# Tuning a minibinder against an RsbRD N-terminal domain

The target is a bacterial RsbT co-antagonist protein RsbRD N-terminal domain-containing protein.

Target sequence: MISQKFVELIEKNAEKLAKAWLQDVRKNVHTPTYHTFDEDLLYGRAFNMYKNLSQWLNVQTPKEQTTKYYLKYGKDRCLEGFPLPELIYSFILYRRHLWLFILHSGFLDTAYELLRGLELNNRVILFFDRALHSMALGYEQCPKKK

Starting binder, 78 residues: ETYEELLATLLRHLRNAAKATIQLNYYRAKLEKNGGSSGPRGRYYAHKAAIYGAKFNKARRAFLRLFARKFLGNEDYQ

A model of the two together, with the target as the first chain:
Amino acid sequence: MISQKFVELIEKNAEKLAKAWLQDVRKNVHTPTYHTFDEDLLYGRAFNMYKNLSQWLNVQTPKEQTTKYYLKYGKDRCLEGFPLPELIYSFILYRRHLWLFILHSGFLDTAYELLRGLELNNRVILFFDRALHSMALGYEQCPKKK
Amino acid sequence: ETYEELLATLLRHLRNAAKATIQLNYYRAKLEKNGGSSGPRGRYYAHKAAIYGAKFNKARRAFLRLFARKFLGNEDYQ
């Protein structure tokens, strides 16, 4: 089960991934609000996302669970003052750092591993599409939205 | 380029990598049975293994470059 192996590898390295993401958002021109926001809170969000990746990619996880979580996530980020474009970009960076890690992992050296990597990508795309849509909906529910 | 066209291209690269792997493994097994690359037979097996190793790497790089470009927009993967 090579795609499960990739998920376990990512979760095992969640600290490294979260640090890489944090370093990126704290200097990225597309996420200026993240440059001065509480670093420990940002790290915790990234770590939680990578550490629990299997929960989000599990086909048995109800869609309502993902929708409910990211709807609240989007509302909370709006209340904290993150512009929606930056919030979306921060999620693009979650995916970017995940795949940079996988591409440099040494686990894409056989044809079988390439096939399982493509399978993982399809699952990751579905999750991020659902999360982004739910997050935008939650953001629109924010009482501070202008 | 449609998603179906992209997937077909990625799968074509994957098929080429798999075909090369089969041939590479065959000639590596022959080389091992020969006790290495010595002699005309060993040199032939080593040469064929090198050819199919290069074909595998070409297909692997094509797959990964396309995957990274289309799904990451990532110029960092070379």

Every structure and outcome here is a computed prediction, and none comes from a laboratory measurement.

## Helix 1 and the target's Ala111

Round 1 puts leucine in place of the binder's Ala17. All told, this variant is predicted to bind more weakly than the starting design. Ala17 only grazes the target's Ala111, and with leucine the complex has no reliable placement, perhaps because the longer side chain lacks room. The starting design remains the template, the best design so far and the base for the next change.

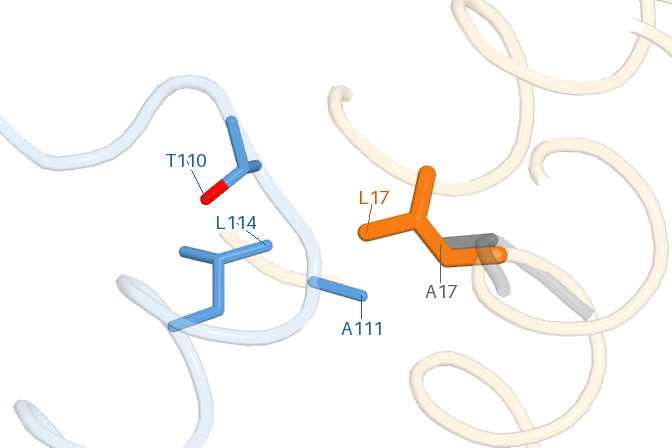
Leucine in place of Ala17 near Thr110, Ala111 and Leu114, with the old side chain gray, the new one orange and target residues blue. Here and below, any dashes link polar atoms that lie close in one sampled model; only those that persist from model to model count as bonds in the text.

Round 2 tries methionine in place of Leu14. The change is predicted to hurt binding and is dropped. Leu14 rests against the target's Leu114 and Leu115, whereas the methionine variant cannot be positioned with confidence. Both side chains are hydrophobic, so leucine's branched, less flexible shape may be what suits this patch.

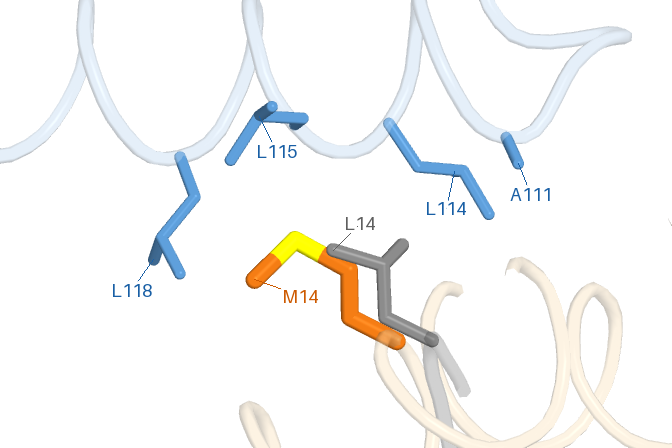
Methionine in place of Leu14, with the target's Ala111, Leu114, Leu115 and Leu118.

In round 3, introduce glutamate in place of Thr21 and what you get is a large improvement in predicted binding. Threonine hardly reaches the target's Ala111. Glutamate lies against the target's Thr110 and hydrogen-bonds to the Ala111 backbone, while the binder's Leu14 also settles onto Ala111. A carboxylate is a good acceptor for an exposed backbone NH, and it plausibly anchors helix 1 here. The Glu21 design becomes the template.

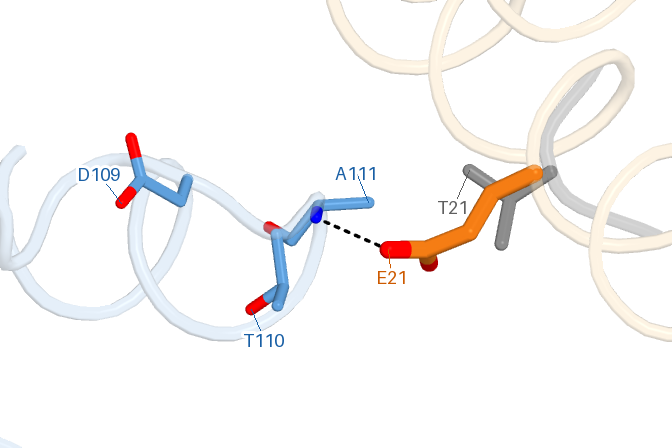
Glutamate in place of Thr21, with the target's Asp109, Thr110 and Ala111.

In round 4, the variant with aspartate in place of Glu21 shows sharply reduced predicted binding. Aspartate touches the target's Ala111, but the backbone hydrogen bond and the Thr110 contact disappear, and the binder's Leu14 comes off Ala111. The charge is the same and the side chain is one carbon shorter, which suggests that reach matters. Glu21 stays.

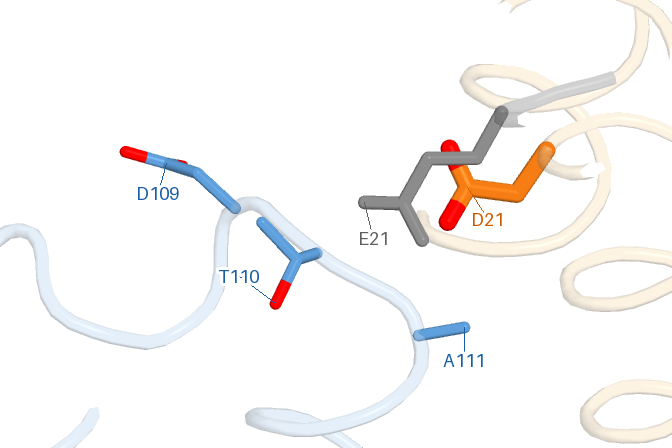
Aspartate in place of Glu21, with the target's Asp109, Thr110 and Ala111.

Round 5 puts proline in place of Ala18. Overall, the variant is expected to bind more weakly. Proline presses on the target's Ala111, which alanine only brushes, and the binder's Tyr3 hydrogen-bonds to the target's Asn122 while its Leu7 and Leu11 meet the target's Leu118. However, the binder's Leu14 loses Ala111. Proline cannot donate a helical hydrogen bond, so a distorted helix 1 may outweigh the added contacts. Ala18 is kept.

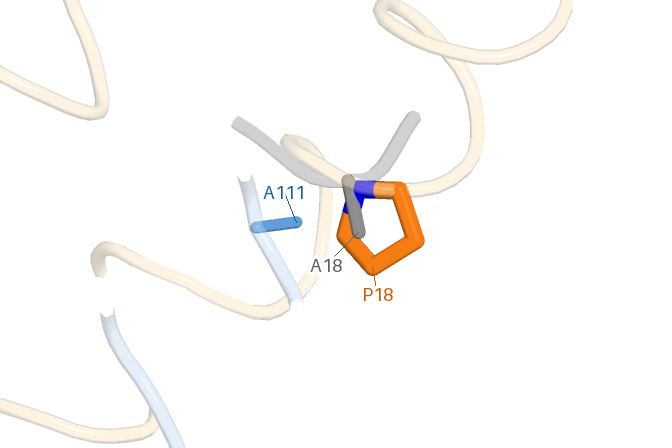
Proline in place of Ala18, beside the target's Ala111.

## Both helices around the target's Leu108 to Leu114

Round 6 tries tyrosine in place of Phe56, in helix 2. The change hurts predicted binding and is set aside. Phenylalanine lies against the target's Asp109 and Thr110, and tyrosine trades that packing for a hydrogen bond to the Asp109 backbone. Elsewhere, the binder's Tyr3 bonds to the target's Asn122 and its Leu72 meets the target's Leu103. The hydroxyl may not repay the cost of shedding its water.

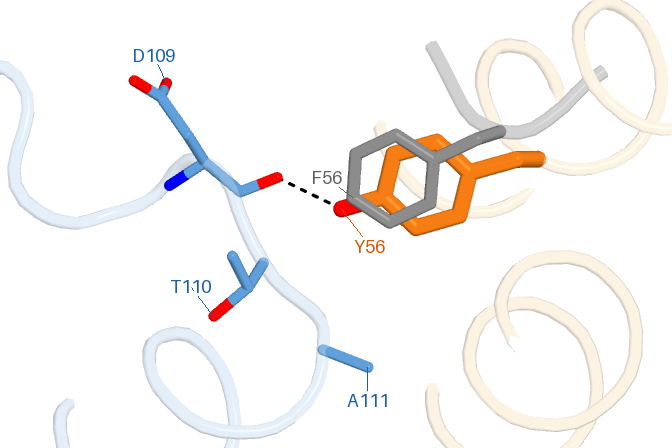
Tyrosine in place of Phe56, with the target's Asp109, Thr110 and Ala111.

In round 7, tryptophan in place of Phe63 brings no real shift in predicted binding. Either ring rests on the target's Leu114, although with tryptophan the binder's neighboring Leu64 loses its hold on that residue. The site seems to accept a larger aromatic group without rewarding it, and the template keeps Phe63.

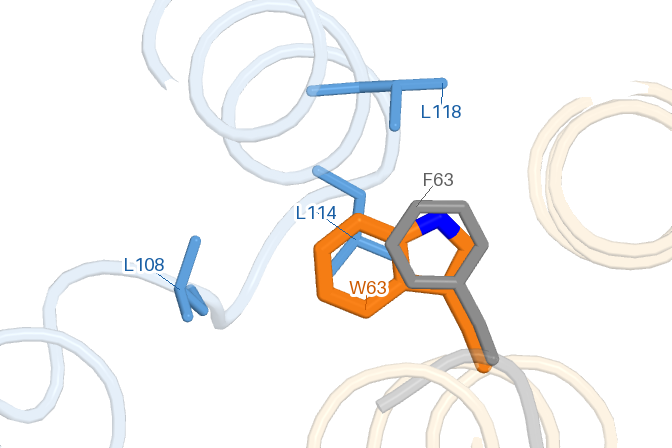
Tryptophan in place of Phe63, with the target's Leu108, Leu114 and Leu118.

In round 8, the variant with valine in place of Glu21 shows greatly reduced predicted binding. Glutamate sits on the target's Thr110 and bonds to the Ala111 backbone, while valine leaves the binder without a dependable pose. Its side chain is short and cannot hydrogen-bond. Taken with threonine and aspartate, this points to a need for both length and an acceptor, so Glu21 remains.

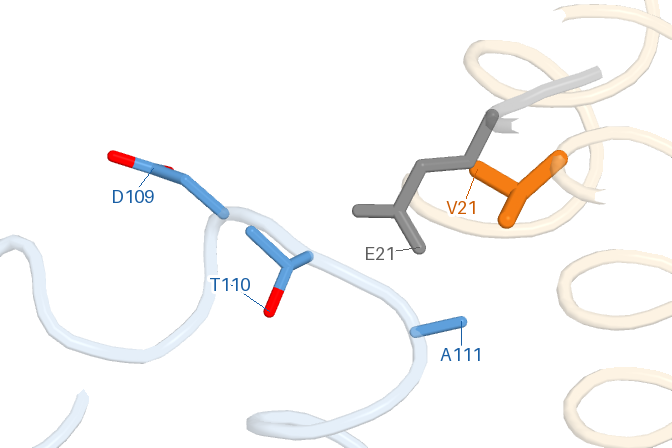
Valine in place of Glu21, with the target's Asp109, Thr110 and Ala111.

Round 9 puts methionine in place of Arg60. On the whole, the variant is predicted to bind far more weakly. Arginine forms a salt bridge with the target's Asp109, hydrogen-bonds to the Leu108 backbone and lies along Leu114. With methionine, no trustworthy arrangement emerges. It offers a long hydrophobic chain but no charge, so losing the pairing with Asp109 is a likely cause. Arg60 stays.

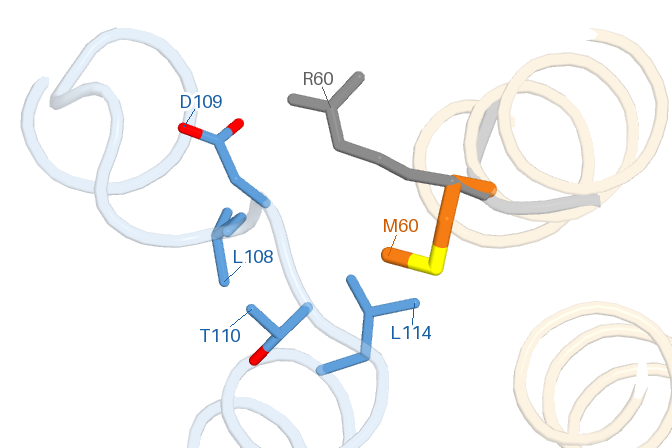
Methionine in place of Arg60, laid onto the earlier design's pose, with the target's Leu108, Asp109, Thr110 and Leu114.

Round 10 tries tryptophan in place of Ala17. The change is predicted to hurt binding badly and is discarded. In this template alanine lightly touches the target's Ala111 and Leu114, and with tryptophan the placement of the binder becomes uncertain. As with leucine, the side chain is probably too large for the gap.

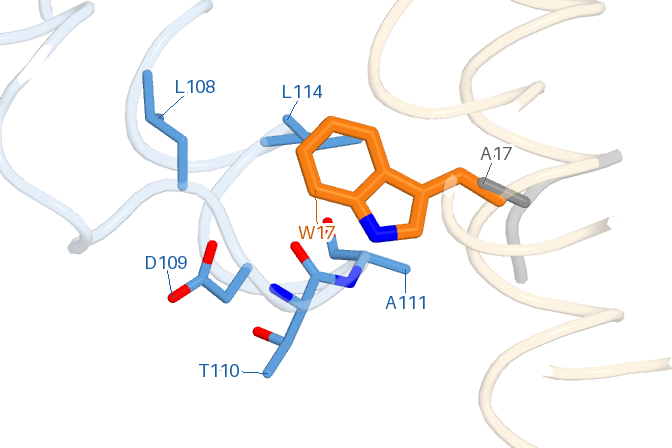
Tryptophan in place of Ala17, laid onto the earlier design's pose, with the target's Leu108 through Ala111 and Leu114.

In round 11, introduce valine in place of Phe63 and the result is a steep decline in predicted binding. Valine scarcely reaches the target's Leu114, which the ring covers. The losses spread, as the binder's Leu14, Phe67 and Tyr77 part from the target's Ala111, Asn121 and Leu103, respectively. Since tryptophan is tolerated, this position appears to need a large side chain to seat the wider interface. Phe63 is retained.

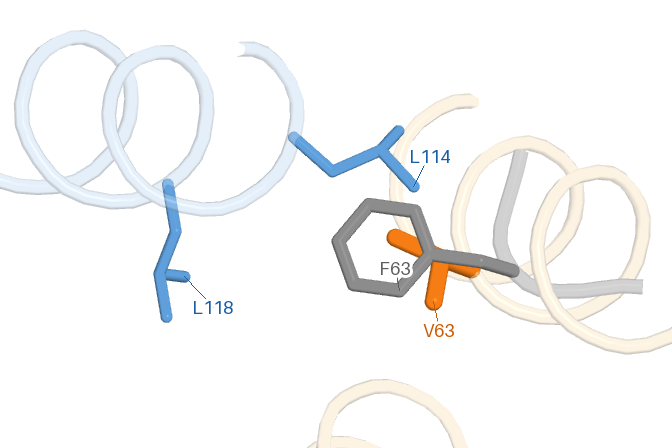
Valine in place of Phe63, with the target's Leu114 and Leu118.

## Helix 2 and the loop that follows it

In round 12, the variant with tyrosine in place of Ala68 shows essentially unchanged predicted binding. Alanine has no lasting contact with the target, whereas tyrosine reaches its Leu103. The binder's Tyr3 also bonds to the target's Asn122, and its Leu7 meets the target's Leu118. The contacts do not explain why these additions bring no benefit. The template keeps Ala68.

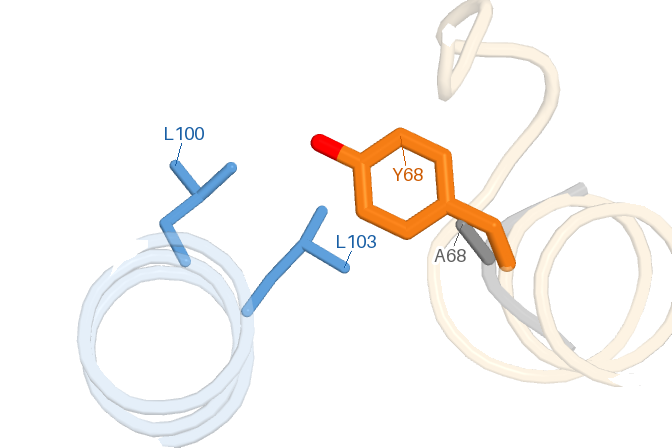
Tyrosine in place of Ala68, with the target's Leu100 and Leu103.

Round 13 puts lysine in place of Arg60. All told, the variant is expected to bind no differently. Lysine preserves the salt bridge to the target's Asp109 and the contact with Leu114 but gives up the bond to the Leu108 backbone, while the binder's Glu21 adds packing on the target's Ala111. Set beside methionine, this suggests that the positive charge matters more than the backbone bond. Arg60 stays in the template.

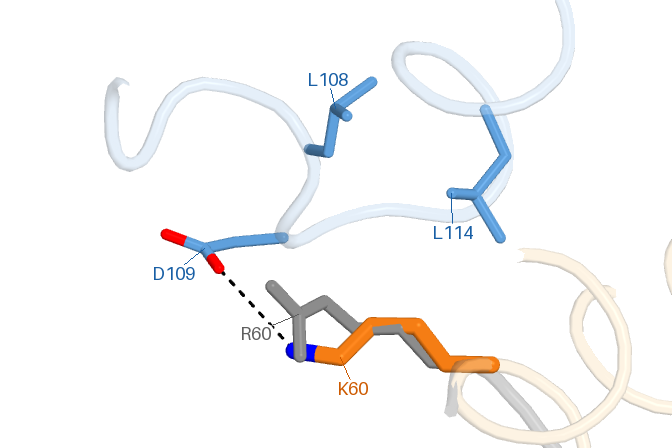
Lysine in place of Arg60, with the target's Leu108, Asp109 and Leu114.

Round 14 tries glycine in place of Ala68. The change hurts predicted binding and is not kept. Neither residue makes steady contact with the target, but the binder's Phe71 slips off the target's Ile125. Glycine's flexibility may loosen the end of helix 2, which alanine and tyrosine would both hold better.

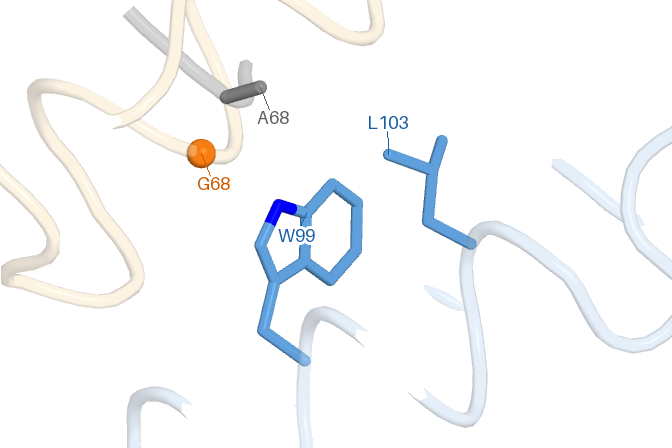
Glycine in place of Ala68, with the target's Trp99 and Leu103.

In round 15, leucine in place of Asn74, in the loop after helix 2, gives an improvement in predicted binding. Asparagine has no consistent partner, while leucine nestles against the target's Arg96 and Leu100. The binder's Phe63, Phe67 and Leu72 gain contact with the target's Leu118, Gly117 and Asn121, respectively, though its Phe71 leaves the target's Ile125. Covering Leu100 and the hydrocarbon stem of Arg96 probably helps secure the loop. Leu74 joins Glu21 in the template.

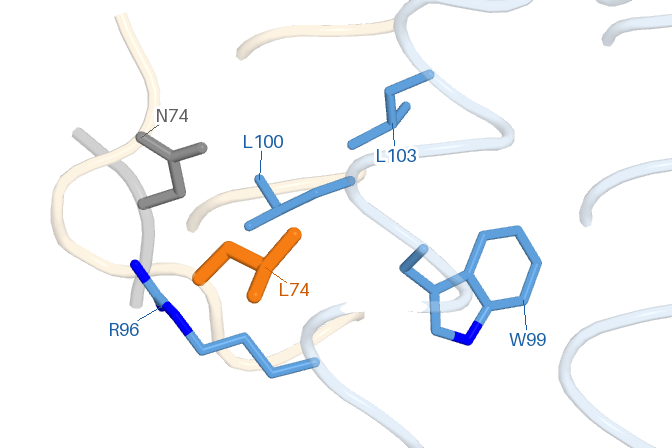
Leucine in place of Asn74, with the target's Arg96, Trp99, Leu100 and Leu103.

In round 16, the variant with phenylalanine in place of Leu72 shows reduced predicted binding. Both side chains lie against the target's Trp99 and Asn121, but the binder's Phe63 now loses the target's Leu118. The bulkier ring finds no new partner and may nudge helix 2 out of position. Leu72 stays.

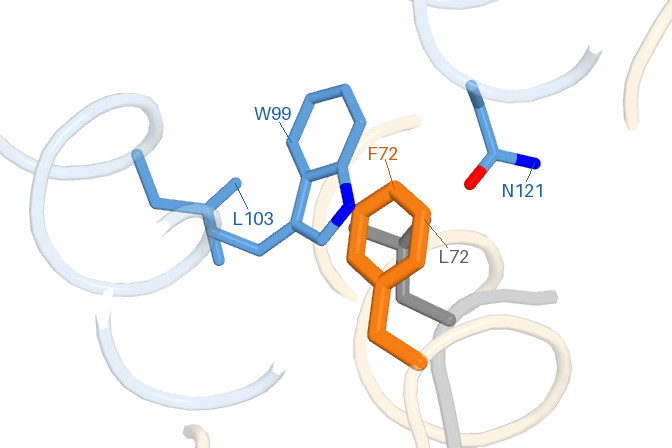
Phenylalanine in place of Leu72, with the target's Trp99, Leu103 and Asn121.

## Positions along helices 1 and 2

Round 17 again puts tyrosine in place of Phe56, now with Leu74 present. On balance, the variant is predicted to bind more weakly. This time tyrosine keeps phenylalanine's packing on the target's Asp109 and Thr110 and adds hydrogen bonds to the backbones of Asp109, Thr110 and Ala111. Lost packing therefore cannot explain both tyrosine results. The cost of burying a hydroxyl could, though the contacts leave this unsettled. Phe56 remains.

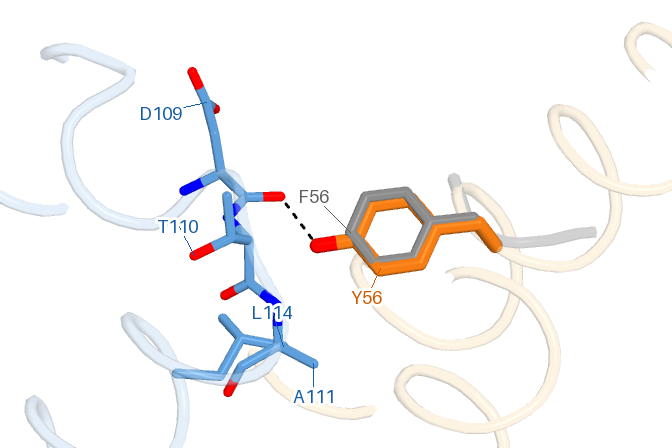
Tyrosine in place of Phe56, with the target's Asp109, Thr110, Ala111 and Leu114.

Round 18 tries valine in place of Ala17. The change is predicted to help binding. Valine sits firmly on the target's Ala111 and Leu114, which alanine only skims. In exchange, the binder's Phe56 leaves the target's Asp109 and Thr110, and its Arg60 leaves the target's Leu114. Valine seems to fill a small gap that leucine and tryptophan overfill, although those were tried on earlier templates. Val17 is carried forward.

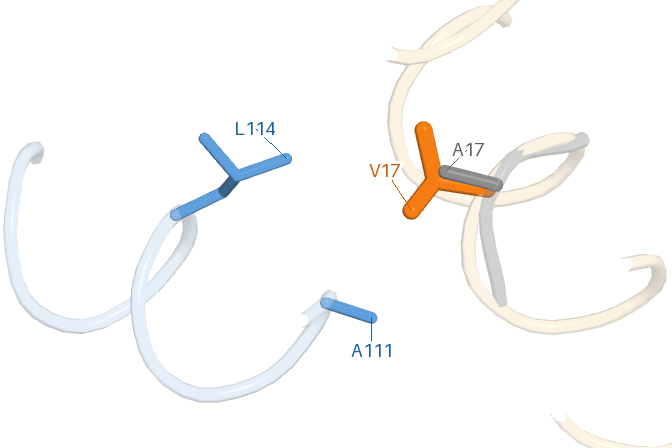
Valine in place of Ala17, with the target's Ala111 and Leu114.

In round 19, introduce leucine in place of Arg41 and what you get is no appreciable shift in predicted binding. Neither side chain engages the target from this part of helix 2, which fits the neutral result. The template keeps Arg41.

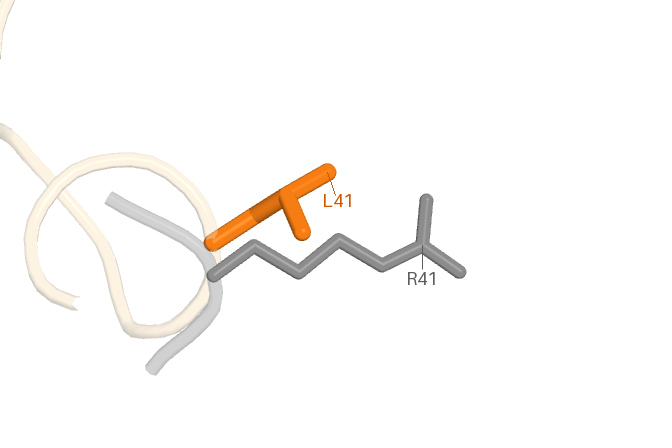
Leucine in place of Arg41, with no target residue close enough to be drawn.

## What this target wants from a binder

The best design overall comes from round 18 and carries valine in place of Ala17, glutamate in place of Thr21 and leucine in place of Asn74. Its interface is modelled with confidence, and it is predicted to bind far better than the starting design.

Final binder: ETYEELLATLLRHLRNVAKAEIQLNYYRAKLEKNGGSSGPRGRYYAHKAAIYGAKFNKARRAFLRLFARKFLGLEDYQ

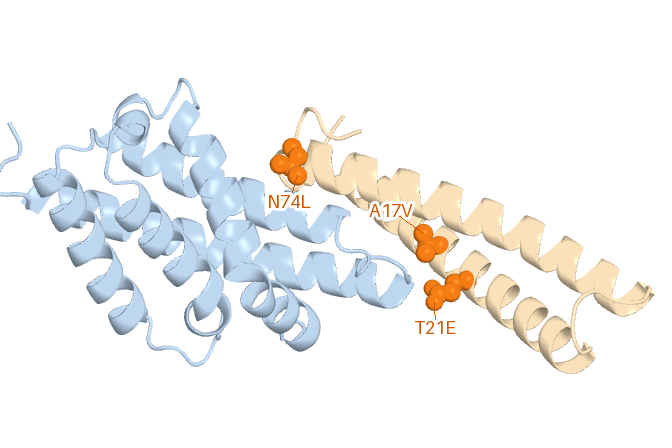
The whole final complex, with the target pale blue, the binder pale orange and the side chains that differ from the start as orange spheres.

The predictions favor a hydrophobic center with polar anchors beside it. The binder's Leu14, Val17, Phe63 and Leu64 gather around the target's Leu114. Position 14 prefers leucine to methionine, position 17 suits a compact branched side chain, and position 63 does well with a large aromatic ring. Glutamate at 21 reaches the backbone of the target's Ala111, and a positive side chain at 60, arginine or lysine, pairs with the target's Asp109.

Further along, the binder's Phe67, Leu72, Leu74 and Tyr77 cover the target's Trp99, Leu100, Leu103 and nearby residues, with leucine favored at both 72 and 74. The binder's Asp76 forms a salt bridge with the target's Arg96. Positions 64, 67, 76 and 77 are never varied, so their importance is inferred from contacts alone.

The predictions argue against leucine or tryptophan at 17, shorter side chains at 21, loss of the charge at 60, a small residue at 63, tyrosine at 56, phenylalanine at 72, and the helix breakers proline at 18 and glycine at 68. Extra contacts alone do not reliably improve predicted binding, and the favored side chains are those whose length, size and chemistry match their site.